Mutating a nanobody against a CdiI immunity protein

The target is a CdiI immunity protein domain-containing protein from Nocardiopsaceae, possibly just one domain of it.

Target sequence: MYDYLREFMTSAFHQDWKLDAPDERSSVRHYVSTNPRTRSMEVLAEIDDLLAADLSEKRLEKYIIRDLGANVVPPKGPNRWSTWLRAIRDDLESGITGD

Starting nanobody, numbered sequentially along the chain: QVQLQESGGGLVQAGGSLRLSCAASGNTSGINVLGWYRQAPGKEREFVAAILRSGVAGYADSVKGRFTISRDNAKNTVYLQMNSLKPEDTAVYYCASGNMKYWGQGTQVTVSS

Computed backbone of the complex, before any changes:
Amino acid sequence: MYDYLREFMTSAFHQDWKLDAPDERSSVRHYVSTNPRTRSMEVLAEIDDLLAADLSEKRLEKYIIRDLGANVVPPKGPNRWSTWLRAIRDDLESGITGD
Amino acid sequence: QVQLQESGGGLVQAGGSLRLSCAASGNTSGINVLGWYRQAPGKEREFVAAILRSGVAGYADSVKGRFTISRDNAKNTVYLQMNSLKPEDTAVYYCASGNMKYWGQGTQVTVSS
């Protein structure tokens, strides 16, 4: 389940991604520029579906780290993981639309 | 399992307009992205535009501002409105799923100068 999102996370946020990109937005932008536009659109659809599932923060963290394989440490705070995922979603959409 | 059928191609003068349709049938429940590619003689197939079920759309730079993609989810149909057509838009236009697993047969668009 969520095969496109898993591929995206392991590509854009692999264990050494910080060697290639200064921040998460730059890594997302690079992914969009180096993959077919429709691949990025399939990823966006899966992010929206995951956000709509309304998982608890603990379950979302486990899913992003363990199931999706993202190597990230978002800023601490309330709704840490859902806020992070929504920011990634917004960066991805901006890349898709060219804004 | 999924069939895509294009229509609406034809011959048009430069500056003119055409509207392409792509009807999807079969087991379409897993199709989130539908889009258009084109291939001119002797050239590689290139991305034109695609649209998510939600309505989010992406365009190639060469068509942005001139082409508009839309979809009617109830009819499982995607449309490409092509305005301000140029001779360089001449190609066979293909409808395809986002994973590129399903393709239509193509429809010819010819823009004369």

Every structure and effect described here comes from a computed prediction, not a measurement.

1. In the binder's CDR3, Gly98 hydrogen-bonds through its backbone to target Thr38, while Met100 grazes target Pro36 and Thr38. What happens to predicted binding with G98S/M100Y? Result: It likely drops sharply. Ser98 packs against Thr38 and Glu42 and hydrogen-bonds to the latter, binder Phe47 gains contact with Thr38, and Tyr100 finds no stable partner. Losing glycine's backbone bond may cost more than these contacts repay, though either mutation could be responsible.

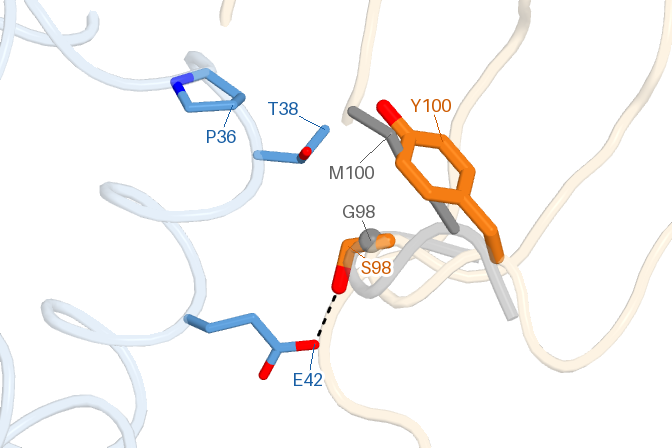
G98S/M100Y beside target Pro36, Thr38 and Glu42, with old side chains gray, new ones orange and target residues blue. The close-ups each come from a single predicted structure, whose polar contacts are dashed; the description keeps to bonds found in a majority of the models.

2. Binder Val33, in CDR1, rests against target Thr38, Met41 and Glu42, and Gly58, in CDR2, brushes target Arg37, Met41 and Ile96. Is binding predicted to be lost with V33R/G58S? Result: Yes, it declines steeply, and the nanobody cannot be placed reliably. Arginine might seem a natural partner for Glu42, but its long, charged side chain probably fits poorly where a compact valine sits. Ser58 may add crowding.

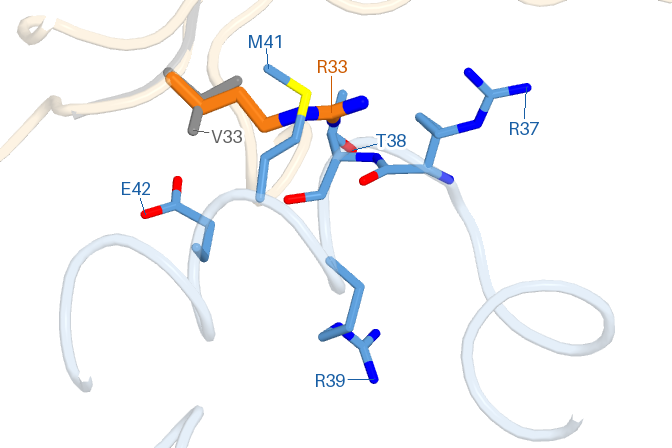
V33R, overlaid on the earlier design's pose, near target Thr38, Met41 and Glu42.

3. Binder Tyr59, in CDR2, makes a backbone hydrogen bond to target Arg37, and Asn99, in CDR3, lightly touches target Tyr4 and Glu42. Should we prioritize Y59F/N99F when choosing binders to make? Result: No, predicted binding falls a long way. Phe59 keeps the bond, Phe99 packs against Tyr4, and binder Phe47 picks up Thr38. However, binder Gly98 loses its bond to Thr38, suggesting that the neighboring ring may displace the loop.

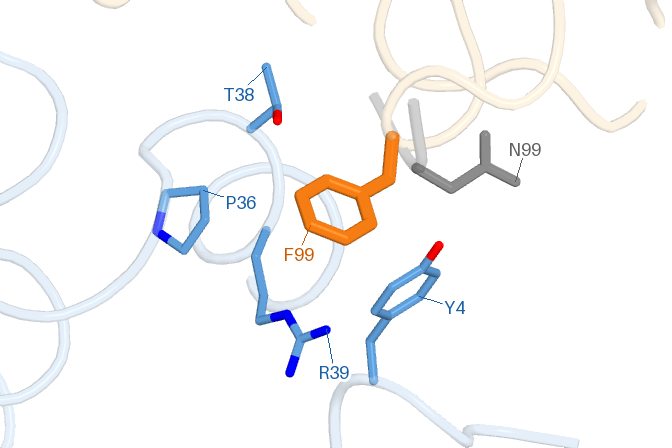
N99F among target Tyr4, Pro36, Thr38 and Arg39.

4. Take binder Val33, on target Thr38, Met41 and Glu42, together with Tyr59, bonded to target Arg37. Is the modelled complex favored or disfavored by V33Y/Y59F? Result: Strongly disfavored. The nanobody shifts, putting Tyr33 on Met41, Glu42 and Ala45 and leaving Phe59 just grazing Thr38. New contacts form, including a hydrogen bond from binder Asn32 to target Glu93, but binder Asn32, Phe47 and Ala50 lose their packing on Ala45, Arg37 and Met41, respectively. Tyrosine is plausibly too bulky for valine's place.

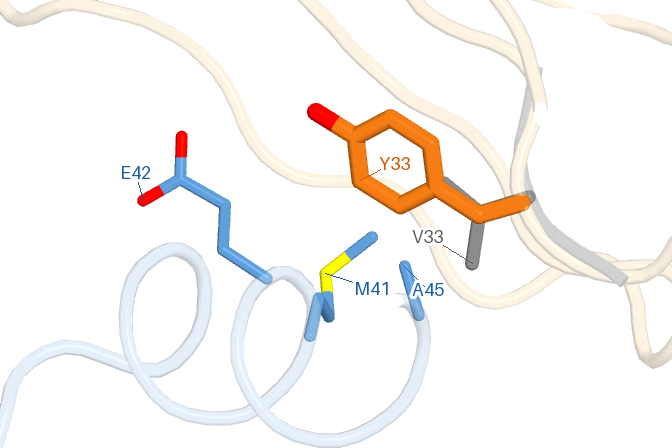
V33Y by target Met41, Glu42 and Ala45, with the old binder overlaid on the new pose.

5. Binder Leu34, in CDR1, has no lasting contact with the target, and Met100 only skims target Pro36 and Thr38. Would L34M/M100V be expected to help or hurt the interaction? Result: Help, and this becomes the best design so far. Neither new residue touches the target consistently, so contacts do not explain the gain. It may come from better internal packing or a changed CDR3 shape. Both mutations carry forward.

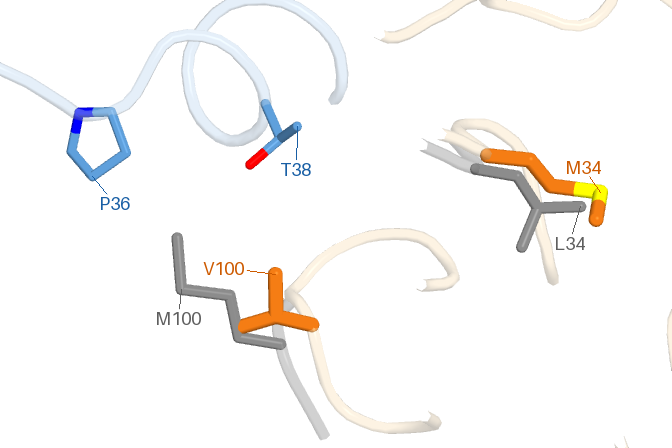
L34M/M100V, shown with target Pro36 and Thr38.

6. Binder Leu52, in CDR2, lies against target Met41 and Leu44, while Val33 meets Met41 along with Thr38 and Glu42. What happens to predicted binding with V33I/L52Q? Result: It likely plummets, and no dependable pose emerges. Glutamine brings a polar amide to a greasy patch, where it would probably lack hydrogen-bond partners. Isoleucine's extra carbon could also be costly in a close fit.

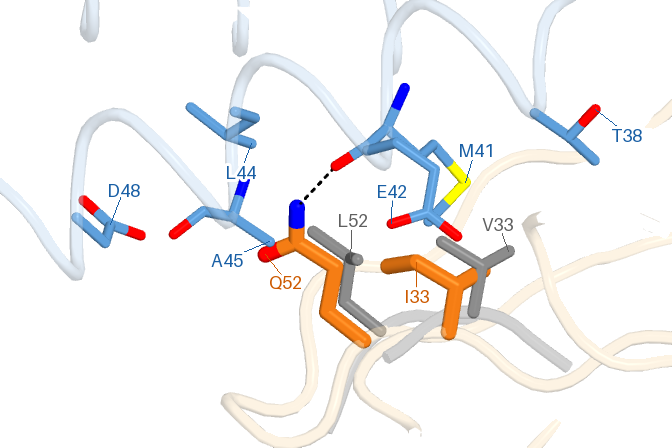
V33I/L52Q near target Thr38, Met41, Glu42, Leu44, Ala45 and Asp48.

7. Binder Ala50, in CDR2, sits against target Met41. In the best design so far, Gly98 only brushes target Thr38 and Glu42. Is binding predicted to be lost with A50Y/G98L? Result: Yes, it declines severely, leaving the complex's arrangement uncertain. Both mutations replace a tiny residue with a large one. If these positions allow the target's helix to approach closely, added bulk at either would hold it away.

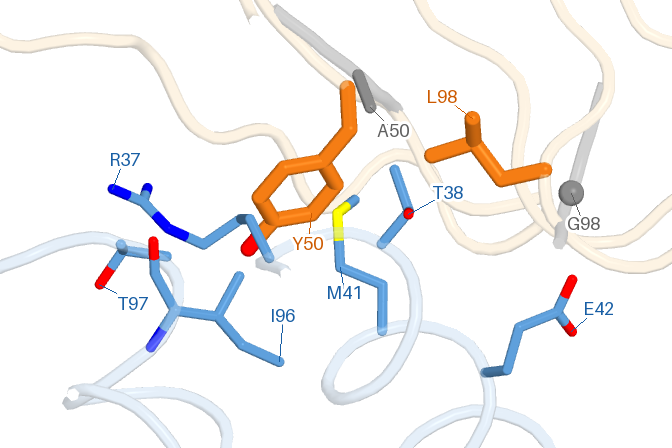
A50Y/G98L, overlaid on the earlier design's pose, near target Arg37, Thr38, Met41 and Glu42.

8. In the binder's CDR2, Ile51 makes slight contact with target Met41, and Tyr59 has its backbone bond to target Arg37. Should we prioritize I51L/Y59I? Result: No, predicted binding falls. Leu51 still grazes Met41, but Ile59 merely brushes Arg37, and a new hydrogen bond from binder Tyr37 to target Thr38 does not make up the difference. A side chain can influence where its backbone lies, which may explain the missing bond at 59.

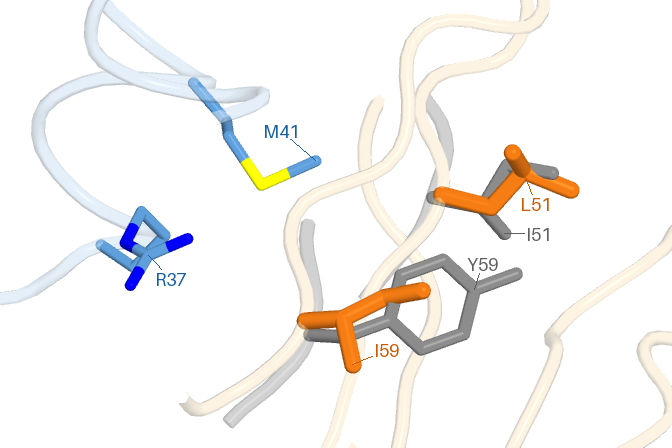
I51L/Y59I beside target Arg37 and Met41.

9. Consider binder Tyr59, bonded to target Arg37, and Gly98, lightly touching target Thr38 and Glu42. Is the modelled complex favored or disfavored by Y59F/G98K? Result: Heavily disfavored, with no trustworthy placement. Lysine could in principle pair with Glu42, but it needs room and restricts the backbone more than glycine does. Y59F has also appeared only in losing mutants, so it remains a suspect.

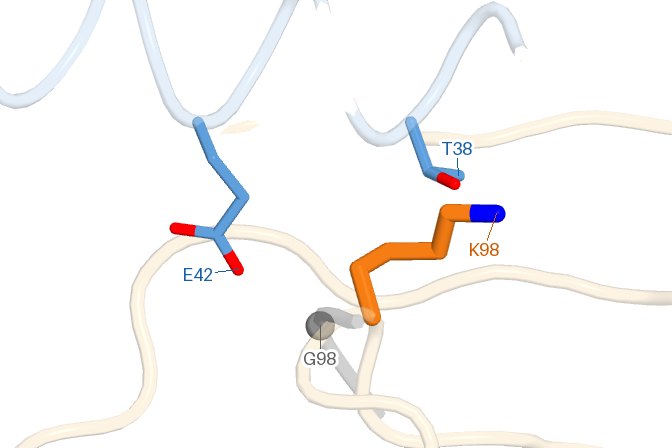
G98K, overlaid on the earlier design's pose, next to target Thr38 and Glu42.

10. Binder Gly58 lies just within reach of target Arg37, Met41 and Ile96, and its neighbor Tyr59 bonds to Arg37. Would G58E/Y59F be expected to help or hurt? Result: Hurt, and badly, with the binding geometry unresolved. Despite the nearby arginine, glutamate may be forced against hydrophobic Met41 and Ile96. Both mutants replacing Gly58 fare poorly, which is consistent with limited space, although each carries another mutation.

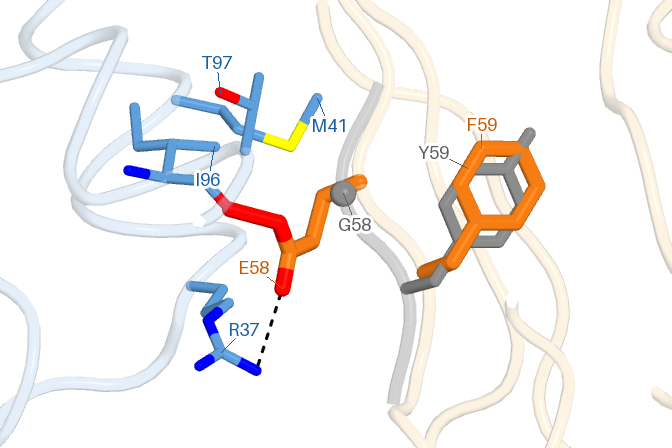
G58E/Y59F among target Arg37, Met41, Ile96 and Thr97.

11. Binder Leu52 covers target Met41 and Leu44, while Gly98 skims target Thr38 and Glu42. What happens to predicted binding with L52A/G98S? Result: It likely goes down. Ala52 retains only a glancing contact with Met41, and binder Asn32 comes off target Ala45. Ser98 again packs on Thr38 and Glu42 and hydrogen-bonds to the glutamate. That bond apparently cannot offset the lost hydrophobic packing, and serine may carry its own cost.

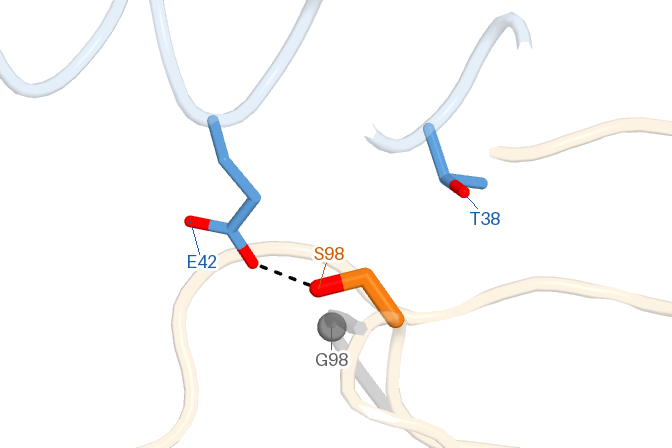
G98S beside target Thr38 and Glu42.

12. In the best design so far, binder Asn99 packs against target Tyr4 and hydrogen-bonds to it, while Val33 contacts target Thr38, Met41 and Glu42. Is binding predicted to be lost with V33A/N99A? Result: Yes, it declines greatly, and no convincing pose is found. Alanine probably leaves a gap at 33, and it has no polar side chain to offer at 99. Their separate effects are unknown.

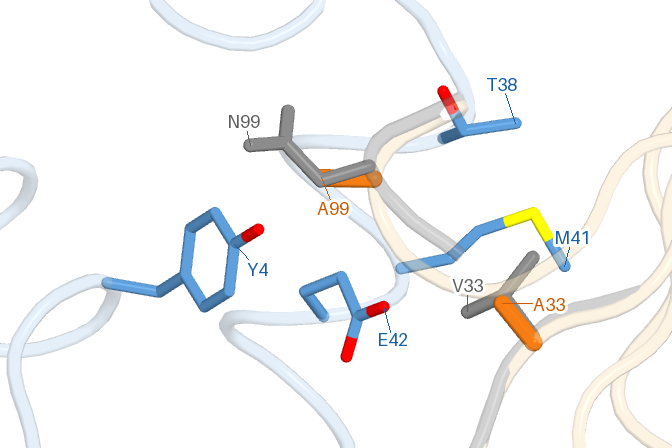
V33A/N99A, overlaid on the earlier design's pose, with target Tyr4, Thr38, Met41 and Glu42.

13. Binder Asn99 bonds to target Tyr4, whereas Val100 has no persistent partner. Should we prioritize N99S/V100G? Result: No, predicted binding falls markedly. The pose slides, bringing Ser99 onto target Ala45 and Asp49. Binder Val33 trades Thr38 and Met41 for Ala45, displacing binder Asn32 from it, and binder Val56 gains Arg37 and Thr97. A shorter side chain followed by a flexible glycine may leave CDR3 less able to hold its position.

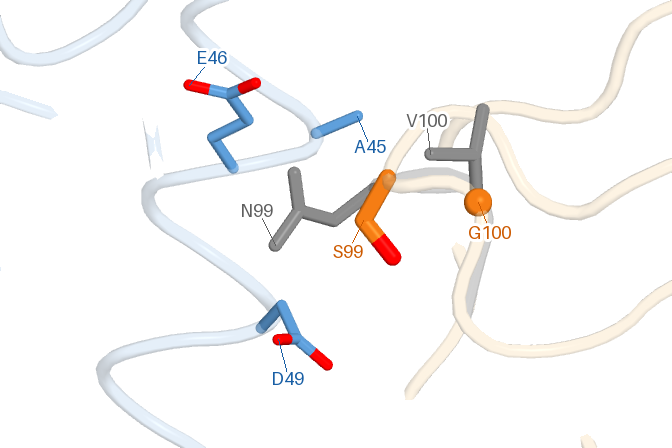
N99S/V100G by target Ala45, Glu46 and Asp49, with the old binder overlaid on the new pose.

14. Binder Ala57, in CDR2, grazes target Met41, Ile96 and Thr97, and Asn99 rests on target Tyr4. Is the modelled complex favored or disfavored by A57S/N99S? Result: Greatly disfavored. The nanobody docks differently, with Ser57 making a backbone hydrogen bond to Arg37, and Ser99 packing on Ala45 and Glu46 and bonding to Asp49. Both Ser99 mutants move, hinting that serine supports the original pose poorly.

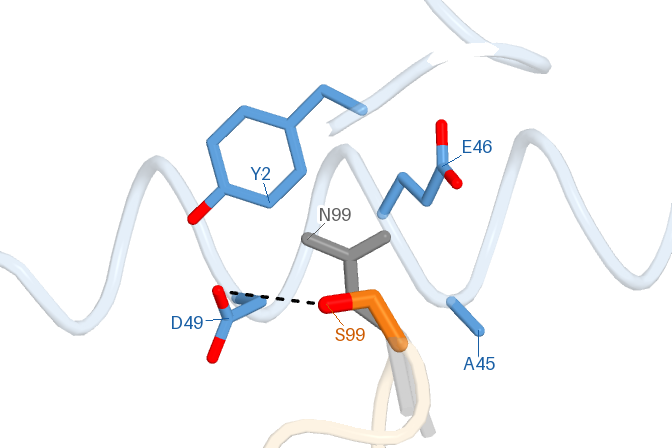
N99S near target Tyr2, Ala45, Glu46 and Asp49, with the old binder overlaid on the new pose.

15. Binder Ala50 packs against target Met41, and Asn99 against target Tyr4. Would A50W/N99Y be expected to help or hurt? Result: Hurt, by a wide margin, and the nanobody has no reliable position. Tryptophan probably overfills the space beside Met41. Tyrosine could contribute too, since the earlier mutant with a ring at 99 also does poorly.

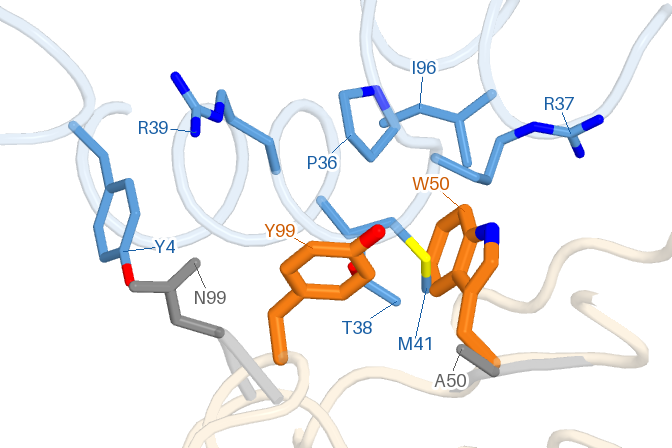
A50W/N99Y, overlaid on the earlier design's pose, near target Tyr4, Arg37, Thr38 and Met41.

16. Binder Asn99 has its hydrogen bond and packing with target Tyr4, while Val100 makes no regular contact. What happens to predicted binding with N99D/V100E? Result: It likely goes up, making this the best design so far, and both mutations carry forward. Asp99 only grazes Tyr4 and Glu42, and Glu100 has no stable partner, so their contacts leave the gain unexplained. Aspartate resembles asparagine in shape and may preserve the loop's conformation. The Tyr4 bond appears dispensable.

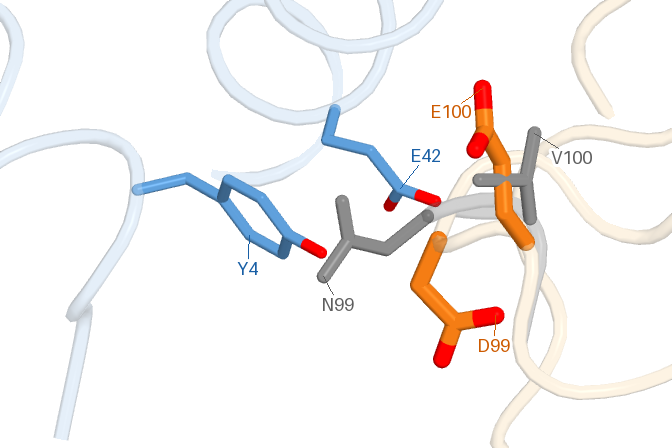
N99D/V100E with target Tyr4 and Glu42.

17. Binder Ala50 still sits on target Met41, and Asp99 brushes target Tyr4 and Glu42. Is binding predicted to be lost with A50Y/D99V? Result: Yes, it declines sharply, without a credible pose. All three mutants with an aromatic residue at 50 behave this way, pointing to crowding, though valine at 99 may share the blame.

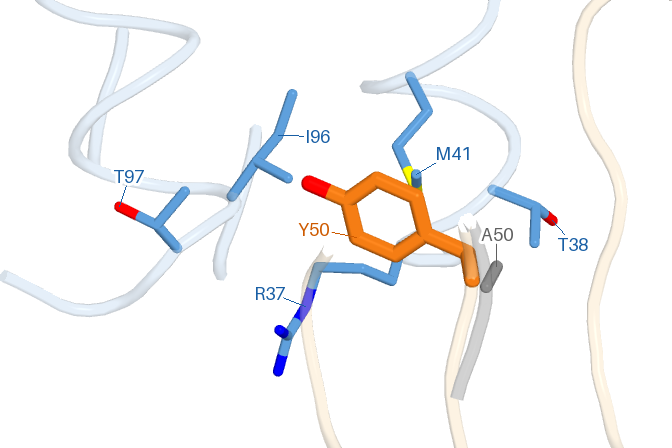
A50Y, overlaid on the earlier design's pose, among target Arg37, Thr38, Met41, Ile96 and Thr97.

The best design overall is mutant 16, carrying L34M/N99D/V100E, with position 100 having started as methionine. It has a confidently modelled interface and is predicted to bind far better than the starting nanobody.

Final sequence: QVQLQESGGGLVQAGGSLRLSCAASGNTSGINVMGWYRQAPGKEREFVAAILRSGVAGYADSVKGRFTISRDNAKNTVYLQMNSLKPEDTAVYYCASGDEKYWGQGTQVTVSS

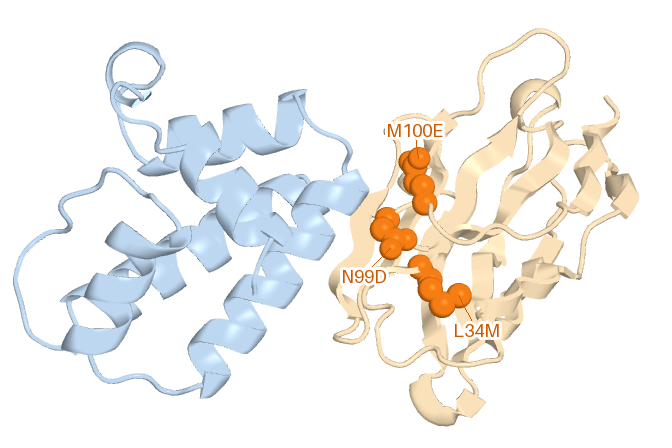
The final complex, with the target pale blue, the binder pale orange and side chains that differ from the start as orange spheres.

What, then, does this target want? The predictions favor a close hydrophobic fit around its helical Met41 and Leu44. The binder supplies a compact valine at 33 against Thr38, Met41 and Glu42, a small alanine at 50 against Met41, and a leucine at 52 spanning Met41 and Leu44. Around these, binder Asn32 packs on target Ala45, Phe47 on Arg37 and Thr38, and Val56 on Leu44 and Glu93. Hydrogen bonds involving backbone complete the interface, joining binder Tyr59 to Arg37, Gly98 to Thr38 and Lys64 to the main chain of Thr97.

The predictions favor keeping those residues, along with Gly58, and making changes at the margins, where Met34 and the acidic pair Asp99 and Glu100 accompany the gains. They disfavor rings at 50 or 99, resizing Val33, a small or polar residue at 52, and replacing Tyr59 or either glycine, even when a new hydrogen bond forms. Because every mutant changes two positions, these preferences are inferences from recurring patterns.